The target is a bacterial DUF1292 domain-containing protein.

Target sequence: MNSMRFRAKYVSASENGDYYQVTFENTDPAGDAADMDGPDSPYLLIQRQFEDPDGGRCYVETHDEGYIGHFRLRSIEFSPSRLLLEIARDRNNRIEVIFDIGQSEFEEVERVIDIISGRSSPDDGHAL

Starting binder: GIYIRPIYVNFKNKTEVLEIEESDDYYQRIYIRKKKNGLRVVIFTYDKNGEEVYKEIIEIEILQ

Predicted complex (target, then binder):
């Protein structure tokens, strides 16, 4: 099966001037210190910035230190109930996240995933 | 002499990124994630060609 698998309660996307980010996590992203991650709370963060040359690599961070780094995303599949990510390395390269989000939330997060993965340009609004 | 270099981070998300020009030969990118009892700090050090030469992960505990 996959190298890592967990359920996420919260799925969100953000844009912060220089970078695009999606998170899959189990503490409220808008929460205070009492709602912050514990030591083993599962999460996945994928971030890409476009100002500096990145070689097509994204920052990946999880609760497991062995998955933290900058990787090309070999594949990324996203639906309202599942994310399957393969990072470009030889072993321990698959991350599966299970969740349940509505169509509107899915579309908002999908847009950012498409930018991060290179399926859309950050400037594709200029195409017409 | 002693260098003291405070870094102030405004968290809009649980994880924020900083870029620091460390010296003539190296620069760093630092990811800081808020945790219940502290911070996780992930530090990448790059040479002038943009090649990663060092990675460090630090768990900082904030004692009560």
């Amino acid at each position: 099966m996959n190298s890592m698998r967990f359920r996420a309660k919260y799925v969100s996307a953000s844009e912060n001037g220089d970078y695009y980010q999606v998170t899959f996590e189990n503490t409220d992203p808008a929460g205070d210190a009492a709602d912050m991650d514990g030591p083993d709370s599962p999460y996945l963060l994928i971030q890409r910035q476009f100002e500096d040359p990145d070689g097509g690599r994204c920052y990946v961070e999880t609760h497991d230190e062995g998955y933290i780094g900058h990787f090309r995303l070999r594949s990324i599949e996203f639906s309202p109930s599942r994310l399957l990510l393969e990072i470009a390395r030889d072993r321990n390269n698959r991350i599966e996240v299970i969740f349940d989000i509505g169509q509107s939330e899915f579309e908002e997060v999908e847009r950012v995933i498409d930018i991060i993965s290179g399926r859309s340009s950050p400037d594709d609004g200029h195409a017409l | 002499g002693i260098y003291i270099r405070p870094i102030y981070v405004n968290f809009k998300n649980k994880t924020e990124v900083l870029e620091i020009e460390e010296s003539d030969d190296y620069y760093q990118r630092i990811y800081i994630r808020k945790k219940k009892n502290g911070l996780r700090v992930v530090i990448f050090t790059y040479d002038k060609n943009g090649e990663e030469v060092y990675k460090e992960i630090i768990e900082i505990e904030i004692l009560q």

All structures and effects here are computed rather than measured, from predictions judged at the binding interface.

What do Asn13→Gly, Arg40→Ile and Val42→Met do to the starting binder?

Result: They are computed to be unfavorable. Arg40 hydrogen-bonds to the target's Tyr43 and the backbone of its Thr62 and His63, which isoleucine's side chain cannot do. Met42 reaches target Glu61, Gly13 makes no lasting contact, and the binder shifts. The start remains the working design.

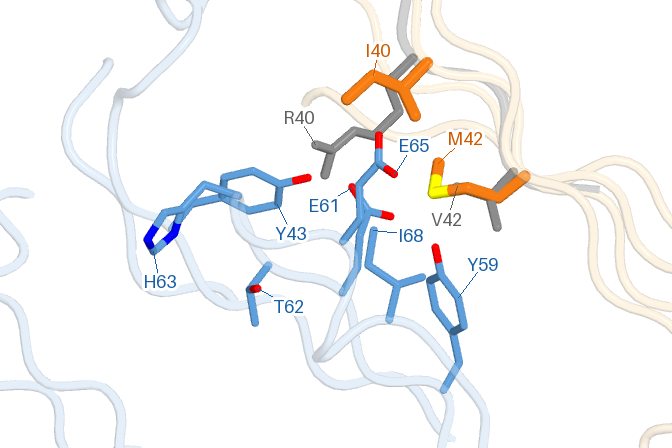
Arg40→Ile and Val42→Met near target Tyr43, Glu61 and Ile68, with old side chains gray, new ones orange and target residues blue. Only one of the repeated predictions is pictured each time, with dashes for its possible hydrogen bonds; the discussion ignores those that don't recur across predictions.

How do Tyr31→Trp and Arg33→Leu fare on the binder's third strand?

Result: The pair is predicted to be strongly deleterious, and no reliable pose emerges. Tyr31 rests on target Tyr59 and His70, while Arg33 pairs with target Glu25 and Asp37. Added bulk or lost charge could be responsible.

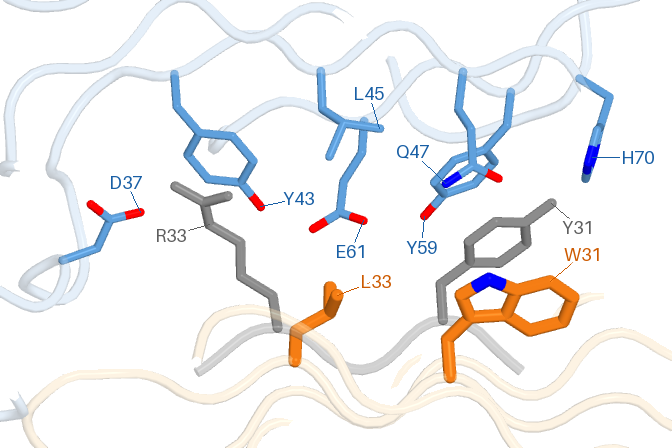
Tyr31→Trp and Arg33→Leu, overlaid on the earlier pose, near target Asp37, Tyr59 and His70.

What about Asn10→Asp, Lys14→Asn and Tyr46→Leu?

Result: This round is computed to be favorable and becomes the working design. The new side chains only graze the target, and position 14 gives up salt bridges to target Glu25 and Asp37. The binder shifts, however, pairing its Arg5 with target Glu51 and Asp52, which may explain the gain.

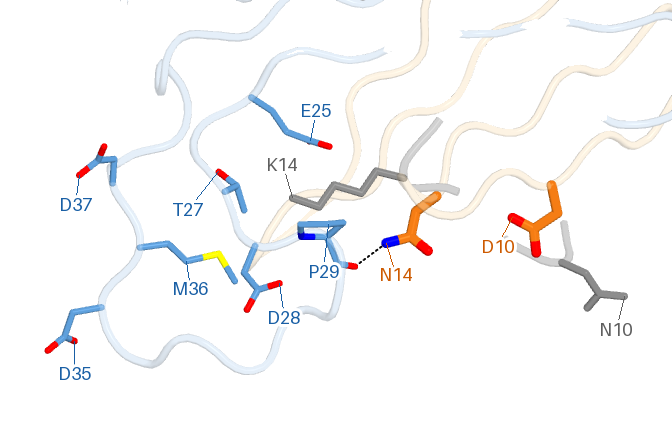
Lys14→Asn and Asn10→Asp, with target Glu25, Pro29 and Asp37.

Where do Arg29→Asn, Phe44→Asn and Glu51→Asp lead?

Result: The prediction is strongly deleterious. Phe44 lies against target Tyr59, Gly69 and His70, whereas asparagine offers only a hydrogen bond to the backbone of target Ile68. Asn29 leaves target Gln49, and the shorter Asp51 loses the salt bridge to target Arg57.

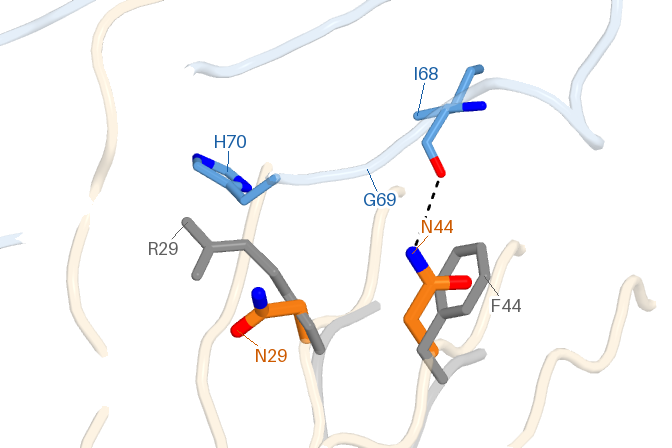
Phe44→Asn and Arg29→Asn near target Ile68, Gly69 and His70, with the old binder overlaid on the new pose.

What follows from Tyr31→Met, Lys48→Arg, Lys55→Asn and Glu59→Asp?

Result: Together they are computed to be highly unfavorable. Met31 keeps target Tyr59 but loses His70, and Asn55 drops lysine's hydrogen bond to the backbone of target Ile68. Arg48 still just brushes target Pro53, and Asp59 leaves a negative charge beside target Glu65.

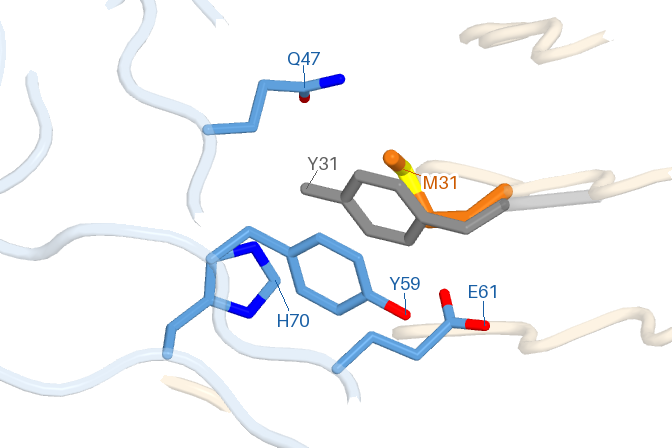
Tyr31→Met beside target Tyr59 and His70.

How does the binder respond to Tyr8→Phe and Lys35→Met?

Result: The effect is predicted to be neutral, and the working design stays. Both positions are peripheral in this pose: Phe8 skims target Asn16, and position 35 trades a faint contact with target Pro39 for one with Tyr43.

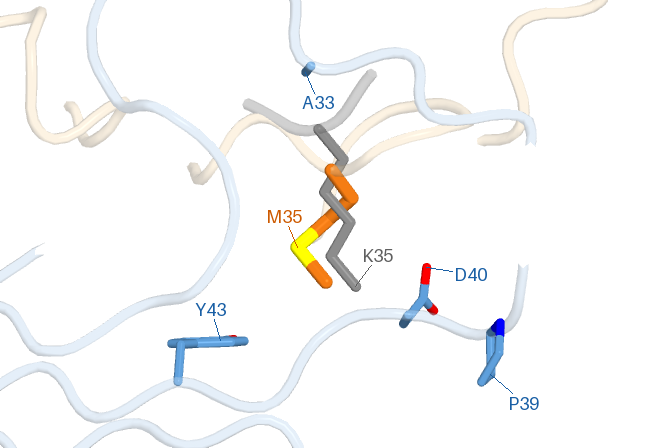
Lys35→Met near target Pro39 and Tyr43.

What happens with Asn13→Arg, Arg40→Asn, Val42→Tyr and Glu52→Leu?

Result: The set is predicted to be strongly deleterious. Arg13 reaches target Asp28 and Met36, and Tyr42 reaches target Glu61. But Asn40 loses arginine's hydrogen bonds, and both Leu52 and the unchanged Tyr31 let go of target His70. These polar losses probably outweigh the additions.

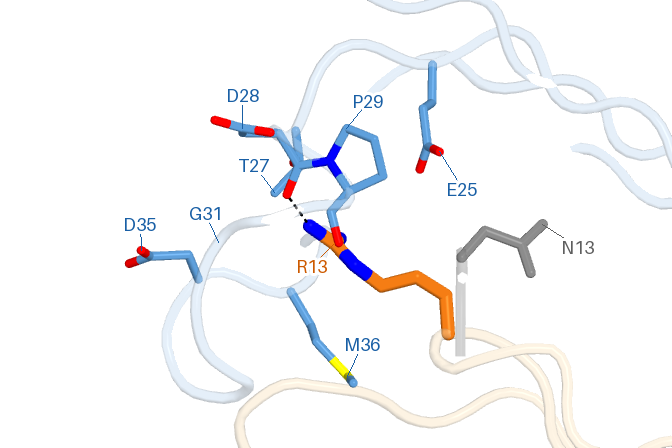
Asn13→Arg near target Asp28 and Met36.

And Arg40→Tyr with Phe44→Tyr, on the fourth strand?

Result: These are computed to be highly unfavorable, leaving no trustworthy pose. A rigid ring is unlikely to reproduce the hydrogen bonds of Arg40, and the hydroxyl at 44 may not fit against target Tyr59, Gly69 and His70. Their effects cannot be separated.

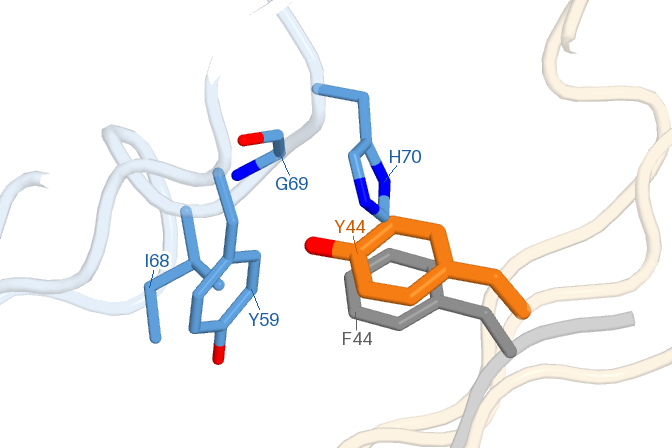
Phe44→Tyr with target Tyr59, Gly69 and His70.

What comes of Phe11→Lys, Lys12→Tyr, Glu19→Lys and Lys35→Met?

Result: The combination is predicted to be beneficial and is carried forward. Glu19 sat near the target's like-charged Glu51 and Asp52; lysine instead forms a salt bridge with that Asp52. Lys11 trades phenylalanine's packing for hydrogen bonds to target Ala13 and Ser14 and a salt bridge to Glu108. Tyr12 covers target Pro29 and Ala30, and Met35 meets target Pro39. Better charge matching plausibly contributes, although binder Arg5 loses its salt bridges.

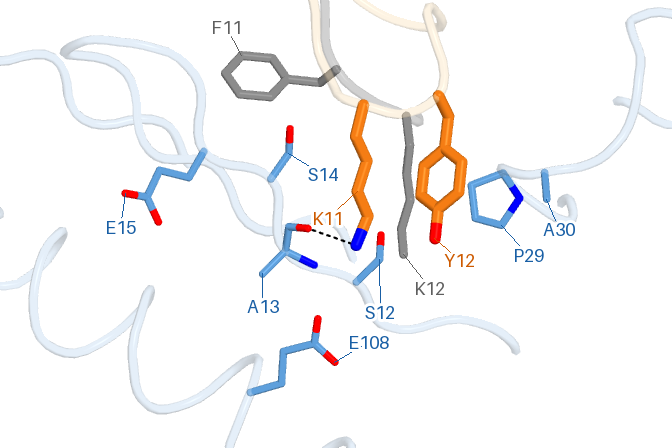
Phe11→Lys and Lys12→Tyr near target Ala13, Ser14, Pro29, Ala30 and Glu108.

What is the effect of Tyr31→Ser and Glu52→Asp?

Result: It is computed to be strongly unfavorable. Asp52 preserves glutamate's contacts with target His70, so suspicion falls on Ser31, which gains a hydrogen bond to target Glu61 but no longer reaches His70. Binder Ile7 and Tyr8 also lose contacts.

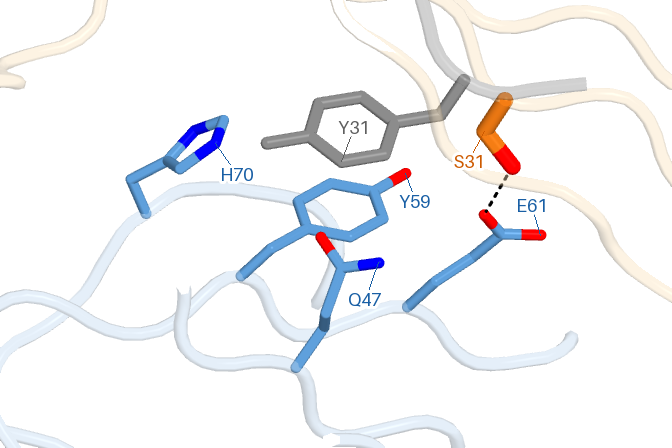
Tyr31→Ser among target Tyr59, Glu61 and His70.

How do Pro6→Ser and Tyr8→Phe play out on the first strand?

Result: They are predicted to be beneficial, and both enter the working design. Position 8, now within the interface, loses its hydrogen bond to target Ser14 but packs against Ser14, Asn16, Tyr19 and Gln21. Ser6 makes no lasting contact, though removing proline may relax the strand. Binder Arg5 and Lys19 gain salt bridges to target Glu51. Since Phe8 appeared earlier in a neutral pair, its value may depend on context.

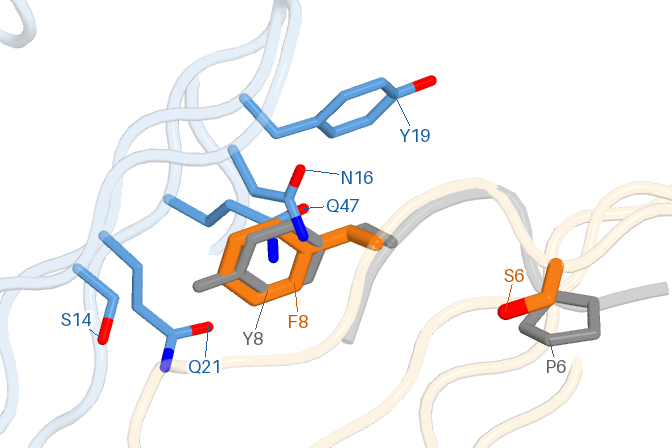
Tyr8→Phe and Pro6→Ser, with target Ser14, Asn16, Tyr19 and Gln21.

What do Tyr31→Ile and Val42→His bring?

Result: The computed effect is unfavorable. Ile31 holds target Tyr59 but not His70. Binder Arg29 picks up that histidine while losing its salt bridge to target Asp52. His42 extends to target Glu61, as methionine and tyrosine did.

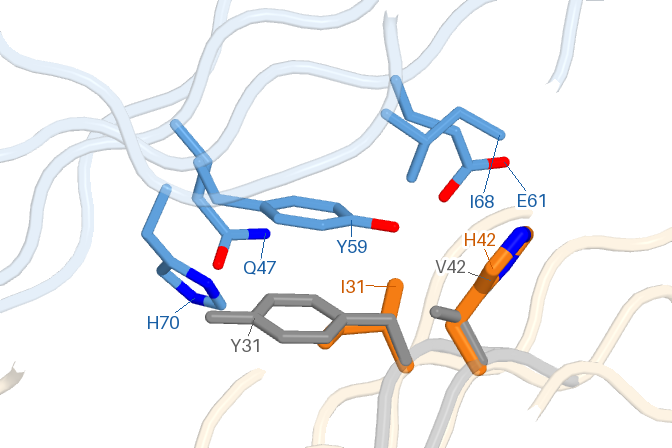
Tyr31→Ile and Val42→His near target Tyr59, Glu61, Ile68 and His70.

Suppose Tyr31→Ile comes with Thr15→Val and Val42→Ala instead?

Result: This is predicted to be neutral and is not adopted. Val15 packs against target Gln21 where threonine made a hydrogen bond, Ala42 withdraws from target Ile68, and binder Arg29 again takes up target His70. Tyr31 is thus replaceable in some settings, and the previous round's penalty may owe more to His42, though Val15 clouds the comparison.

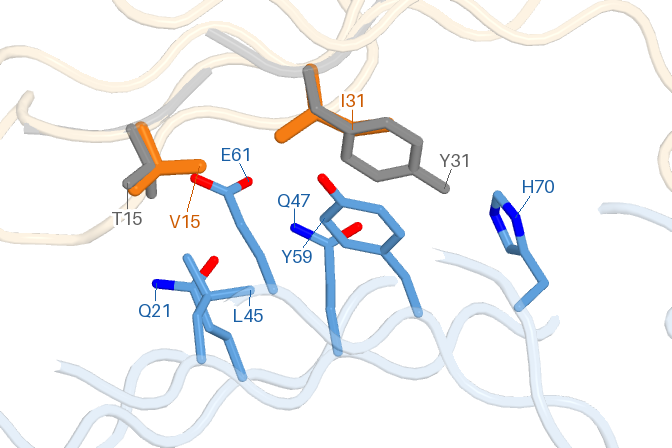
Tyr31→Ile and Thr15→Val near target Gln21, Leu45, Tyr59 and His70.

What changes with Phe8→Thr and Phe44→Gln?

Result: The pair is predicted to be deleterious. Thr8 offers only a backbone hydrogen bond to target Asn16, and Gln44 keeps target His70 but loses Tyr59 and Gly69. Both sites appear to suit the broad face of an aromatic ring.

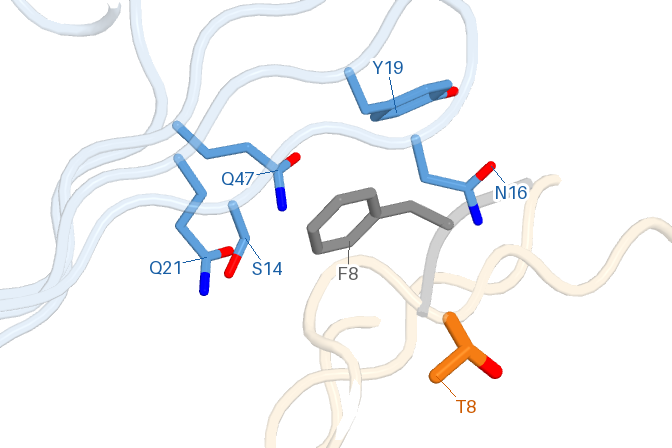
Phe8→Thr near target Ser14, Asn16, Tyr19 and Gln21.

How do Val42→Met and Leu46→Glu turn out?

Result: They are computed to be highly unfavorable. Met42 again reaches target Glu61, while position 46 hardly meets target His70 before or after. Binder Glu52 loses its hold on that histidine, perhaps displaced by the added negative charge.

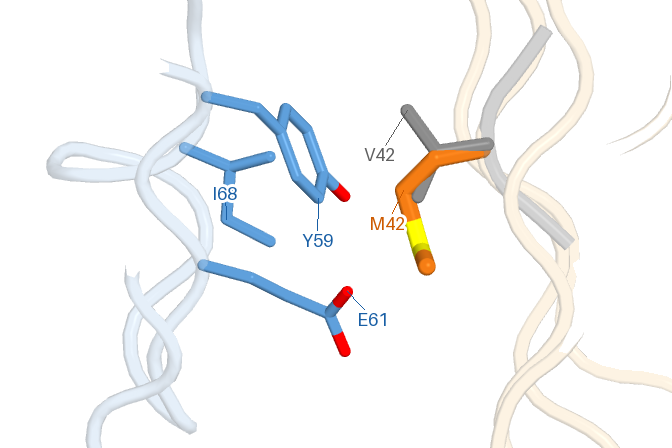
Val42→Met beside target Tyr59, Glu61 and Ile68.

What about Arg29→Phe with Glu51→Phe?

Result: The prediction is deleterious. Phe29 gives up packing on target Gln49 and the salt bridge to Asp52. Phe51 still lies against target Arg57 but cannot pair with its charge. Packing alone seems a poor substitute here.

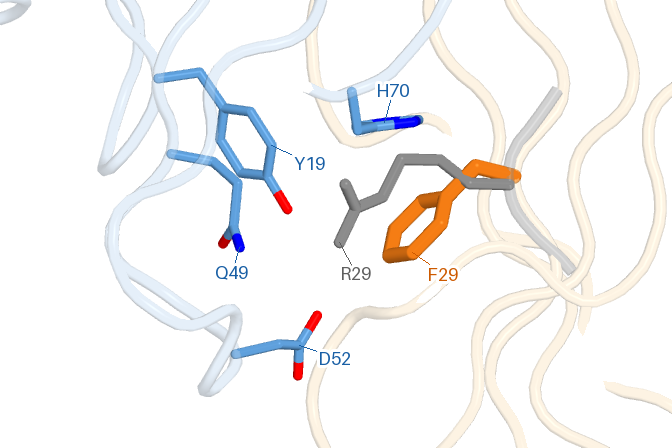
Arg29→Phe near target Tyr19, Gln49 and Asp52.

The best design overall, computed to be far more favorable than the start, carries Pro6→Ser, Tyr8→Phe, Asn10→Asp, Phe11→Lys, Lys12→Tyr, Lys14→Asn, Glu19→Lys, Lys35→Met and Tyr46→Leu.

Final binder: GIYIRSIFVDKYNNTEVLKIEESDDYYQRIYIRKMKNGLRVVIFTLDKNGEEVYKEIIEIEILQ

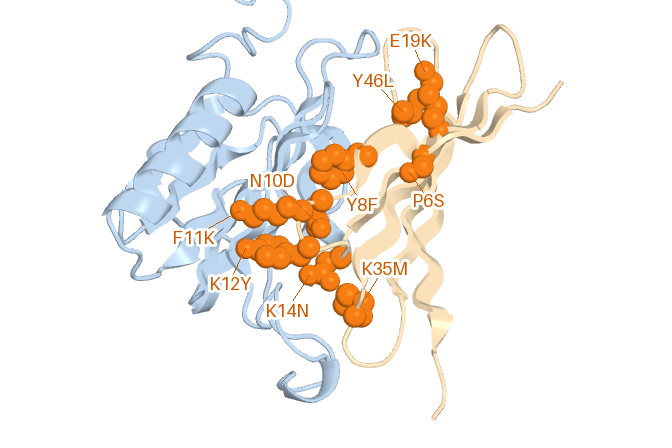
The final complex, with the target pale blue, the binder pale orange and side chains that differ from the start as orange spheres.

What, then, does this target want? Every round combines replacements, so single-position preferences are inferences. The predictions favor positive side chains facing its acidic residues: binder Arg5, Lys19 and Arg29 at target Glu51 and Asp52, binder Lys11 at target Glu108, and binder Arg33 at target Glu25. Conversely, binder Glu51 suits target Arg57.

They favor aromatic packing, with binder Phe8 over target Asn16 and Tyr19, binder Tyr12 on target Pro29, and binder Phe44 and usually Tyr31 against target Tyr59 and His70. They also favor keeping the hydrogen bonds from binder Arg40 to target Tyr43, Thr62 and His63, and from an acidic residue at binder position 52 to target His70.

The changes to avoid, on these predictions, are replacing the binder's Arg40, putting anything larger than valine at 42, exchanging the rings at 8 and 44 for polar side chains, and trading the salt bridges at 29 and 51 for packing alone.